# Antibody Fv design against a Planctomycetota plasmid stabilization system protein

Target sequence: MRYRVLLSDELLAGVERHLDYLEQQSGGPGVAARWWEKAVEQVLSLDQMPNRCPLAPENDFEELTIRMLIVDRCLFLFTVDEKESVVRVLKMRHGSQSPRPL

Starting Fv, numbered sequentially along each chain: VH: EVQLQQSGAELVRAGSSVKMSCKASGYHFTFSLLNWVKQRPGQGLEWIGYIFPQRGSTKYNEKFKGKTTLTVDKSSSTAYMQLRSLTSEDSAVYFCAREVLKGEADYLGYWGQGTTLTVSS VL: DIQMTQTTSSLSASLGDRVTISCRASQDISGHLNWYQQKPDGTVSLLIYYTSNLASGVPSRFSGSGSGTDYSLTISNLEQEDIATYFCQQSRDDFWTFGGGTKLEIK

Folding the sequences together gives this model.
Amino acid sequence: MRYRVLLSDELLAGVERHLDYLEQQSGGPGVAARWWEKAVEQVLSLDQMPNRCPLAPENDFEELTIRMLIVDRCLFLFTVDEKESVVRVLKMRHGSQSPRPL
Amino acid sequence: EVQLQQSGAELVRAGSSVKMSCKASGYHFTFSLLNWVKQRPGQGLEWIGYIFPQRGSTKYNEKFKGKTTLTVDKSSSTAYMQLRSLTSEDSAVYFCAREVLKGEADYLGYWGQGTTLTVSS
Amino acid sequence: DIQMTQTTSSLSASLGDRVTISCRASQDISGHLNWYQQKPDGTVSLLIYYTSNLASGVPSRFSGSGSGTDYSLTISNLEQEDIATYFCQQSRDDFWTFGGGTKLEIK
């Protein structure tokens, strides 16, 4: 079963903030670009078997089942809509940050 | 199929500028770094630098930093390299190449056909 | 900068021969070594990445080996289509450098 993977505007904004952070910390685009390539590859892989990913702590705040995909130290939070065969990637956070309502 | 189609050969005068293009297809243009490589006649390959198309941010080999400007147009999936203050030393074939990350490996997986630049005095 | 040296700039061999092209780095590159082929028409393509992994579509007569500072590309059973220049390249750091190339010709 293949799913369509949809990315929210909030996710894209969070990714851009993380790319800014990585470029600033490393003094250039290389670290950020390589994280981005890995992140995109892994996020798009959610088109197959997205339920392999563990449940996220954010479930304590939501009525939807929230799962997390881990890329290095970042957590991509997503839902699986089985009726529409859609994975919605809602936001990301660093693993050291506290879970918050979506 | 990944393809990098580069613009045609250029003959330009010393002291002028030139802008060449590299049009990408068959992959998501913003997903990987795009590198540029110089080859003078009868000589080896020299890395110029790369651009991160998602952000437009660049890294240059120090030798090319004042000579070269890399840019992208995301809407047309096209990268550009501008060379300025041209001299005979700039006469070369210029390649664009897509960087690929696979596990810990990092390499230039896909190459354009090259653009030949000839600088006349 | 990490300097990459290919001491043999050109090489002649016969069809069916086994050919080895050497590449040396100025410091340990921990296997981050790629090989590229440039055909006589000027086109460049990846042959081998990370020392020994064949790129998609590359015939198994090509192989790569090495560690530390010393690396090699081997072509077994040389064929006419293998006429090309072969470049090594290190990707150990974020400043990429190439070897000078080894031009292969068939006698």

The structures and binding effects described here are computed predictions, not experimental measurements.

## The heavy loops and CDR-L3

The first step is heavy S57F, in CDR-H2, where the serine hydrogen-bonds to target E23 and rests against target P29. The S57F variant is predicted to bind worse than the starting design, which remains the working design. The model cannot place it reliably on the target. A likely cause is that phenylalanine offers nothing polar to the E23 carboxylate.

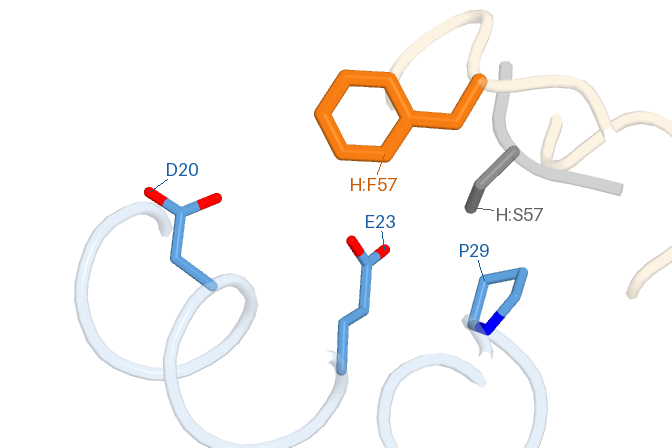
Heavy S57F near target D20, E23 and P29, with the old side chain in gray, the new one in orange and target residues in blue. Each close-up shows one of several predicted models, with close polar atoms joined by dashes; only those that persist from model to model count as bonds in the text.

Heavy L101I changes a CDR-H3 leucine that packs against target R34 and E37 and hydrogen-bonds to E37 through its backbone. When L101I is introduced, the modelled complex is weaker, so the leucine stays. No dependable binding geometry emerges. Isoleucine is similarly hydrophobic but branches closer to the backbone, which suggests that shape matters here.

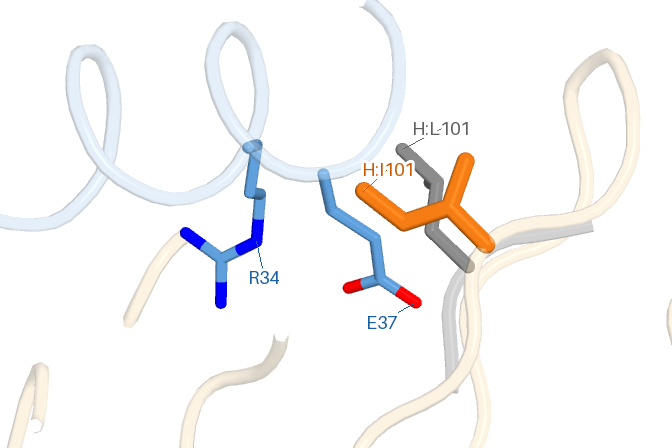
Heavy L101I with target R34 and E37.

Light D94R reverses the charge of a CDR-L3 aspartate that forms a salt bridge with target R34. The predicted interaction is weakened, and the mutation is dropped. The variant's position on the target is uncertain, but an arginine would be expected to repel R34 where the aspartate attracts it.

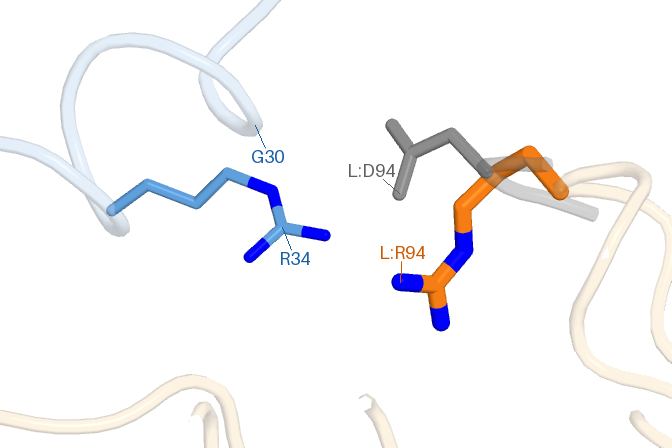
Light D94R with target G30 and R34.

Next door, light F95N replaces a phenylalanine that has no consistent contact with the target. After F95N, the binder is predicted to hold on more loosely than the working design, which is unchanged. The model finds no convincing arrangement for the complex. Target contacts do not explain this, though the ring may support the surrounding loops.

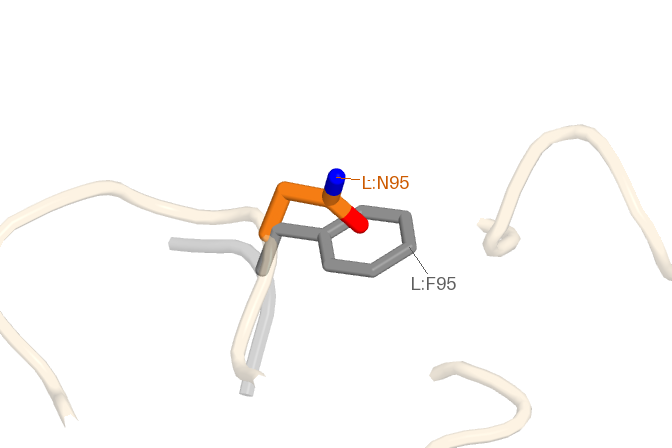
Light F95N, with no target residue close enough to draw.

Heavy E104D shortens a CDR-H3 glutamate that likewise makes no lasting target contact. In the model, this variant looks like a better binder, and it becomes the working design. The aspartate makes no steady contact either, although heavy F52 now packs against target P29. Any benefit is probably indirect, perhaps through the conformation of the loop.

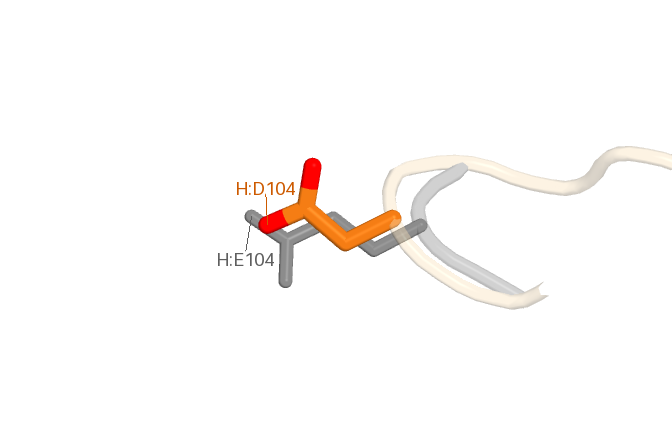
Heavy E104D, with no target residue within drawing range.

## Around target E16

Heavy Q54K alters a CDR-H2 glutamine that hydrogen-bonds to target E16 and lies against target W36. The modelled interface after Q54K is plausibly much more stable, and the mutation joins the working design. The lysine forms a salt bridge with E16 and packs against target L19 as well as W36. It seems to suit both sides of this site, with a charged tip for the acid and a hydrocarbon stem for the nonpolar surface.

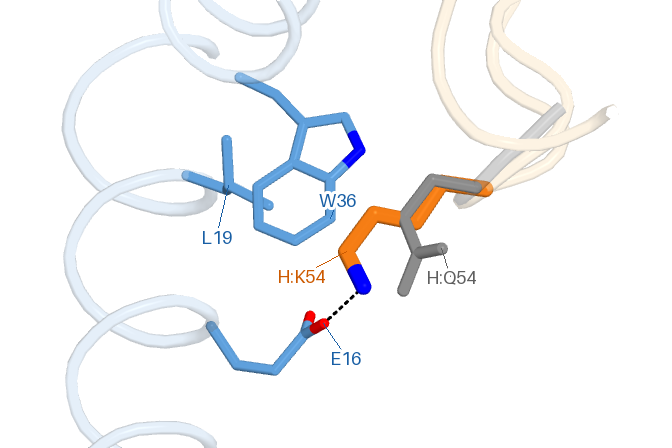
Heavy Q54K with target E16, L19 and W36.

In CDR-H1, heavy T30R replaces a threonine whose backbone hydrogen-bonds to target W36. The T30R variant is predicted to bind worse and is set aside. The arginine makes a salt bridge with target E16, but the binder shifts. Heavy H28 picks up target L12 and W36, and heavy F31 gains target V15 while losing V40. Heavy Y50 loses both its packing and its hydrogen bond at target G30. Reaching an acid that heavy K54 and R55 already engage probably does not repay the disruption.

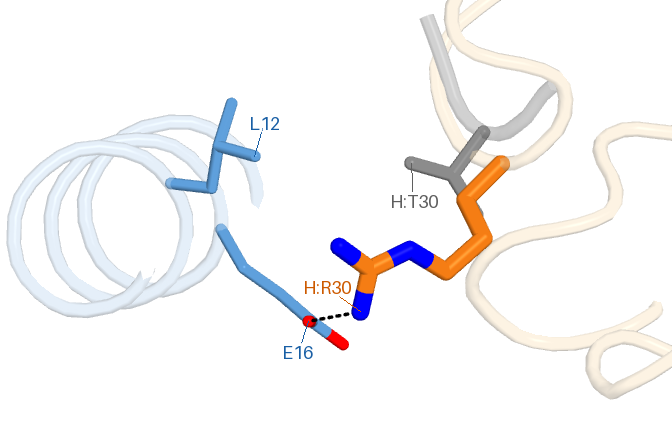
Heavy T30R with target L12 and E16, the old binder superimposed on the new pose.

Heavy K54N revisits the lysine that pairs with target E16 and packs against L19 and W36. With K54N, the computed complex is far weaker, and the lysine is retained. Asparagine only grazes those residues. Lysine, glutamine and asparagine rank in that order here, suggesting that both reach and positive charge count.

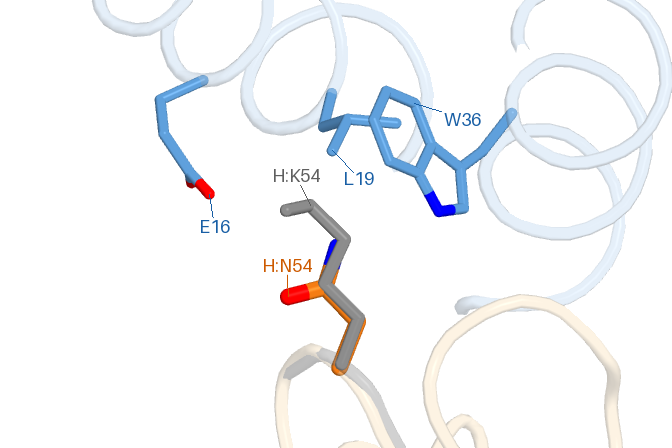
Heavy K54N with target E16, L19 and W36.

## Around target R34 and E37

Heavy E99K reverses the charge of a CDR-H3 glutamate that forms a salt bridge with target R34. The predicted interaction is preserved at about the same strength, and the working design keeps E99. The lysine pairs with target E37 instead, and heavy D104 gains a backbone hydrogen bond with R34. Against that, the bridge from light D94 to R34, the backbone bond from heavy L101 to E37 and the packing of heavy Y50 on target G30 are lost. Heavy D106 also ends up near the like-charged E37. The gains and losses appear to cancel.

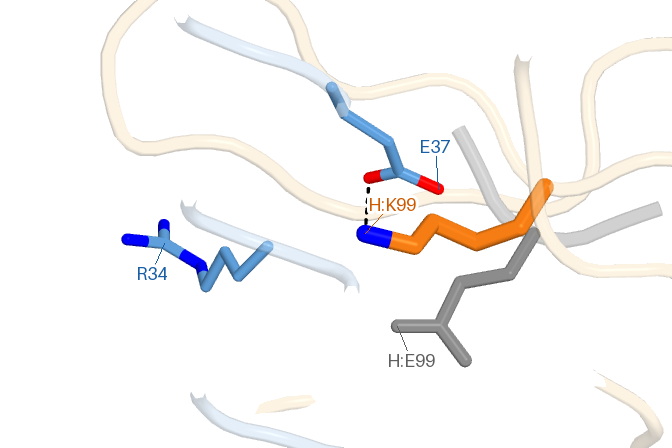
Heavy E99K with target R34 and E37.

Heavy S32K lengthens a CDR-H1 serine that only brushes target E37. After S32K, the binder is expected to hold on more loosely than the working design, so the mutation is not kept. The lysine nevertheless packs against E37 and forms a salt bridge with it. These contacts do not account for the result, though confining a long, charged side chain may cost more than the bridge returns.

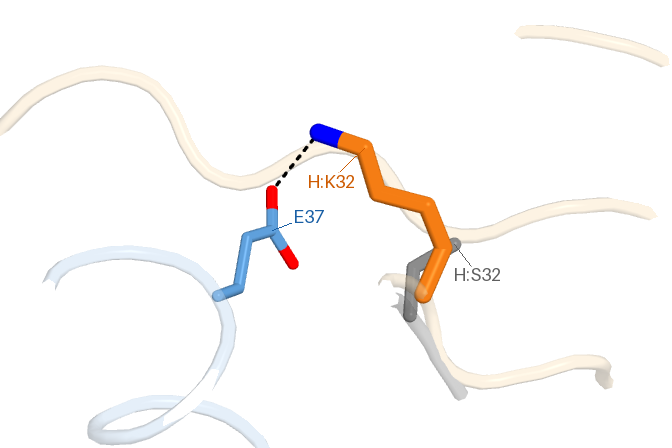
Heavy S32K with target E37.

## The packing core and its charged flanks

One step combines heavy Y50F, F52P and L101W. Y50 packs against target P29 and G30 and hydrogen-bonds to the G30 backbone. F52 lies against target P29, A32, A33 and W36. L101 packs against target R34, E37 and K38, with its backbone bond to E37. This variant looks like a far worse binder in the prediction and is discarded. It has no trustworthy placement on the target. Losing a hydroxyl, trading a ring for proline and enlarging the leucine could each contribute, but their effects cannot be separated.

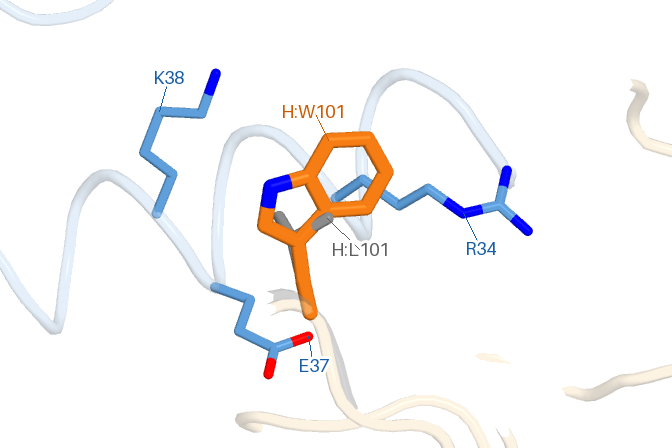
Heavy L101W with target R34, E37 and K38, the variant superimposed on the earlier design's pose.

Light D94N swaps the aspartate paired with target R34 for a neutral amide of similar size. The modelled interface is plausibly far less stable, and D94 stays. Again the complex cannot be placed with confidence. Since both arginine and asparagine fare worse here, the negative charge is probably what matters, although the contacts do not explain why the milder change costs more.

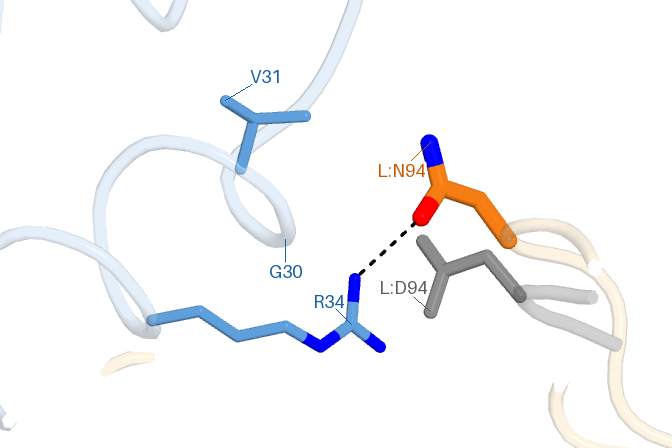
Light D94N with target G30, V31 and R34.

Heavy R55K changes a CDR-H2 arginine that forms salt bridges with target E16, D20 and E23 and packs against L19, D20 and E23. The R55K variant is predicted to bind worse, so the arginine remains. Lysine keeps the bridges to E16 and D20 but loses E23 and the packing. Arginine's broad guanidinium group seems better able to span this acidic patch.

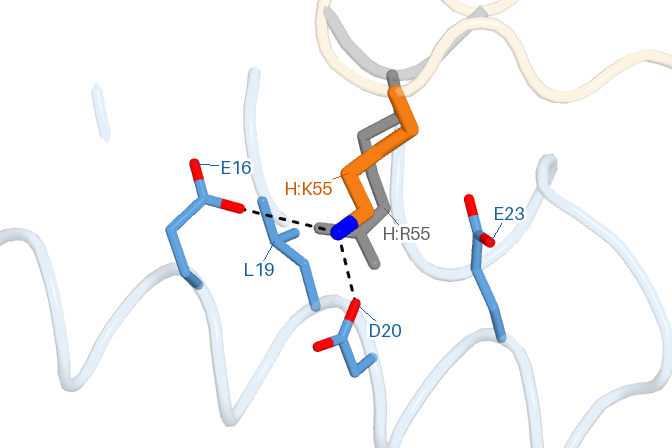
Heavy R55K with target E16, L19, D20 and E23.

Heavy D106P replaces a CDR-H3 aspartate that forms a salt bridge with target R34. When D106P is introduced, the predicted complex is tighter, and this becomes the working design. The proline hardly contacts R34, and heavy R55 no longer packs against target E23, but heavy D104 gains a salt bridge with target K38. Proline may hold the loop in a shape that presents D104 to K38, while heavy E99 and light D94 still serve R34.

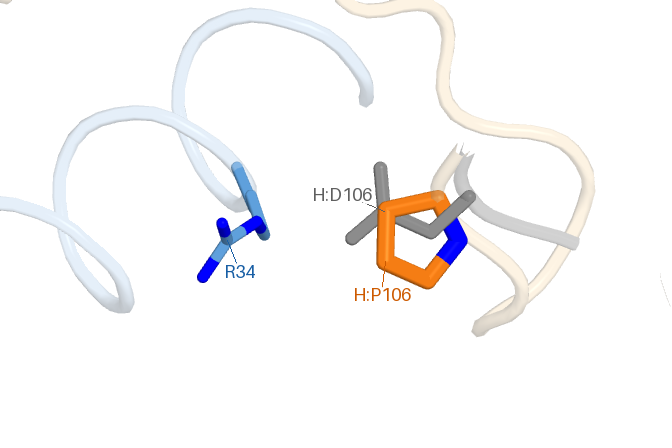
Heavy D106P with target R34.

## The polar rim

Heavy S32N, S57R and T58A enter together. S32 only brushes target E37, S57 hydrogen-bonds to target E23 and packs against P29, and T58 scarcely reaches P29. The computed interaction is strengthened, and all of these mutations are carried forward.

N32 hydrogen-bonds to E37, R57 forms a salt bridge with E23 while still packing against P29, and A58 remains marginal. Heavy R55 gains a hydrogen bond to the backbone of target E16, and heavy Y50 loses its packing on P29. The new polar contacts are plausible contributors, but no single mutation can take the credit. The fit of arginine at heavy 57 does suggest that bulk alone was not phenylalanine's problem.

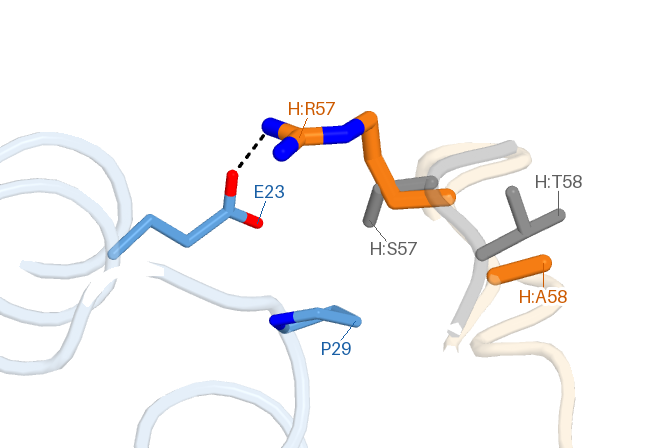
Heavy S57R and T58A with target E23 and P29.

Light W96Y changes a CDR-L3 tryptophan that makes only glancing contact with target R34. After W96Y, the binder is predicted to hold on about as tightly as the working design, which keeps W96. The tyrosine hydrogen-bonds to R34, but this may add little at a residue that already has acidic partners.

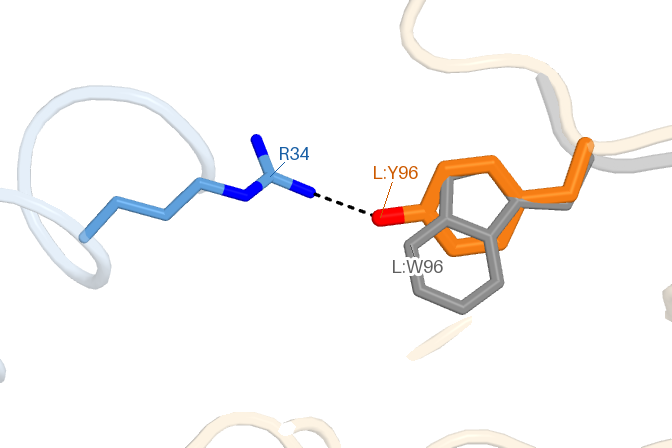
Light W96Y with target R34.

## The resulting design

The best design carries heavy S32N, Q54K, S57R, T58A, E104D and D106P, with the light chain unchanged. Its interface is modelled with confidence, and it is predicted to bind far better than the starting Fv.

Final sequence: VH: EVQLQQSGAELVRAGSSVKMSCKASGYHFTFNLLNWVKQRPGQGLEWIGYIFPKRGRAKYNEKFKGKTTLTVDKSSSTAYMQLRSLTSEDSAVYFCAREVLKGDAPYLGYWGQGTTLTVSS VL: DIQMTQTTSSLSASLGDRVTISCRASQDISGHLNWYQQKPDGTVSLLIYYTSNLASGVPSRFSGSGSGTDYSLTISNLEQEDIATYFCQQSRDDFWTFGGGTKLEIK

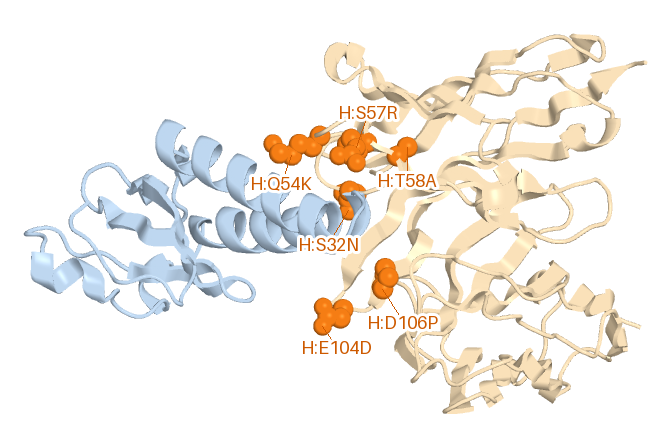
The whole final complex, with the target in pale blue, the binder in pale orange and side chains that differ from the start as orange spheres.

## What this target wants from a binder

The predictions favor long, basic side chains in CDR-H2 facing the target's acidic E16, D20 and E23. Lysine at heavy 54 gives the largest isolated gain, and arginine is preferred to lysine at heavy 55. Arginine at heavy 57 and asparagine at heavy 32, which meets target E37, are supported only as part of a combination.

Target R34 and K38 call for acidic partners. Light D94 is the most sensitive of these to replacement, while heavy E99 tolerates a charge reversal. Heavy D104 reaches K38 once proline occupies heavy 106.

The packing rests on heavy F31 against target W36, V40 and L44, heavy Y50 at target G30, heavy F52 against target P29, A33 and W36, and heavy L101 along target R34, E37 and K38. The predictions favor keeping these aromatic and aliphatic residues, though only L101 is tested alone. They also favor keeping light F95, despite its lack of steady target contact.

The changes to avoid are a short neutral residue at heavy 54, phenylalanine at heavy 57, isoleucine at heavy 101 and loss of the charge at light 94. Nor is every available salt bridge worth making: arginine at heavy 30 and lysine at heavy 32 each form one, yet both are predicted to weaken binding.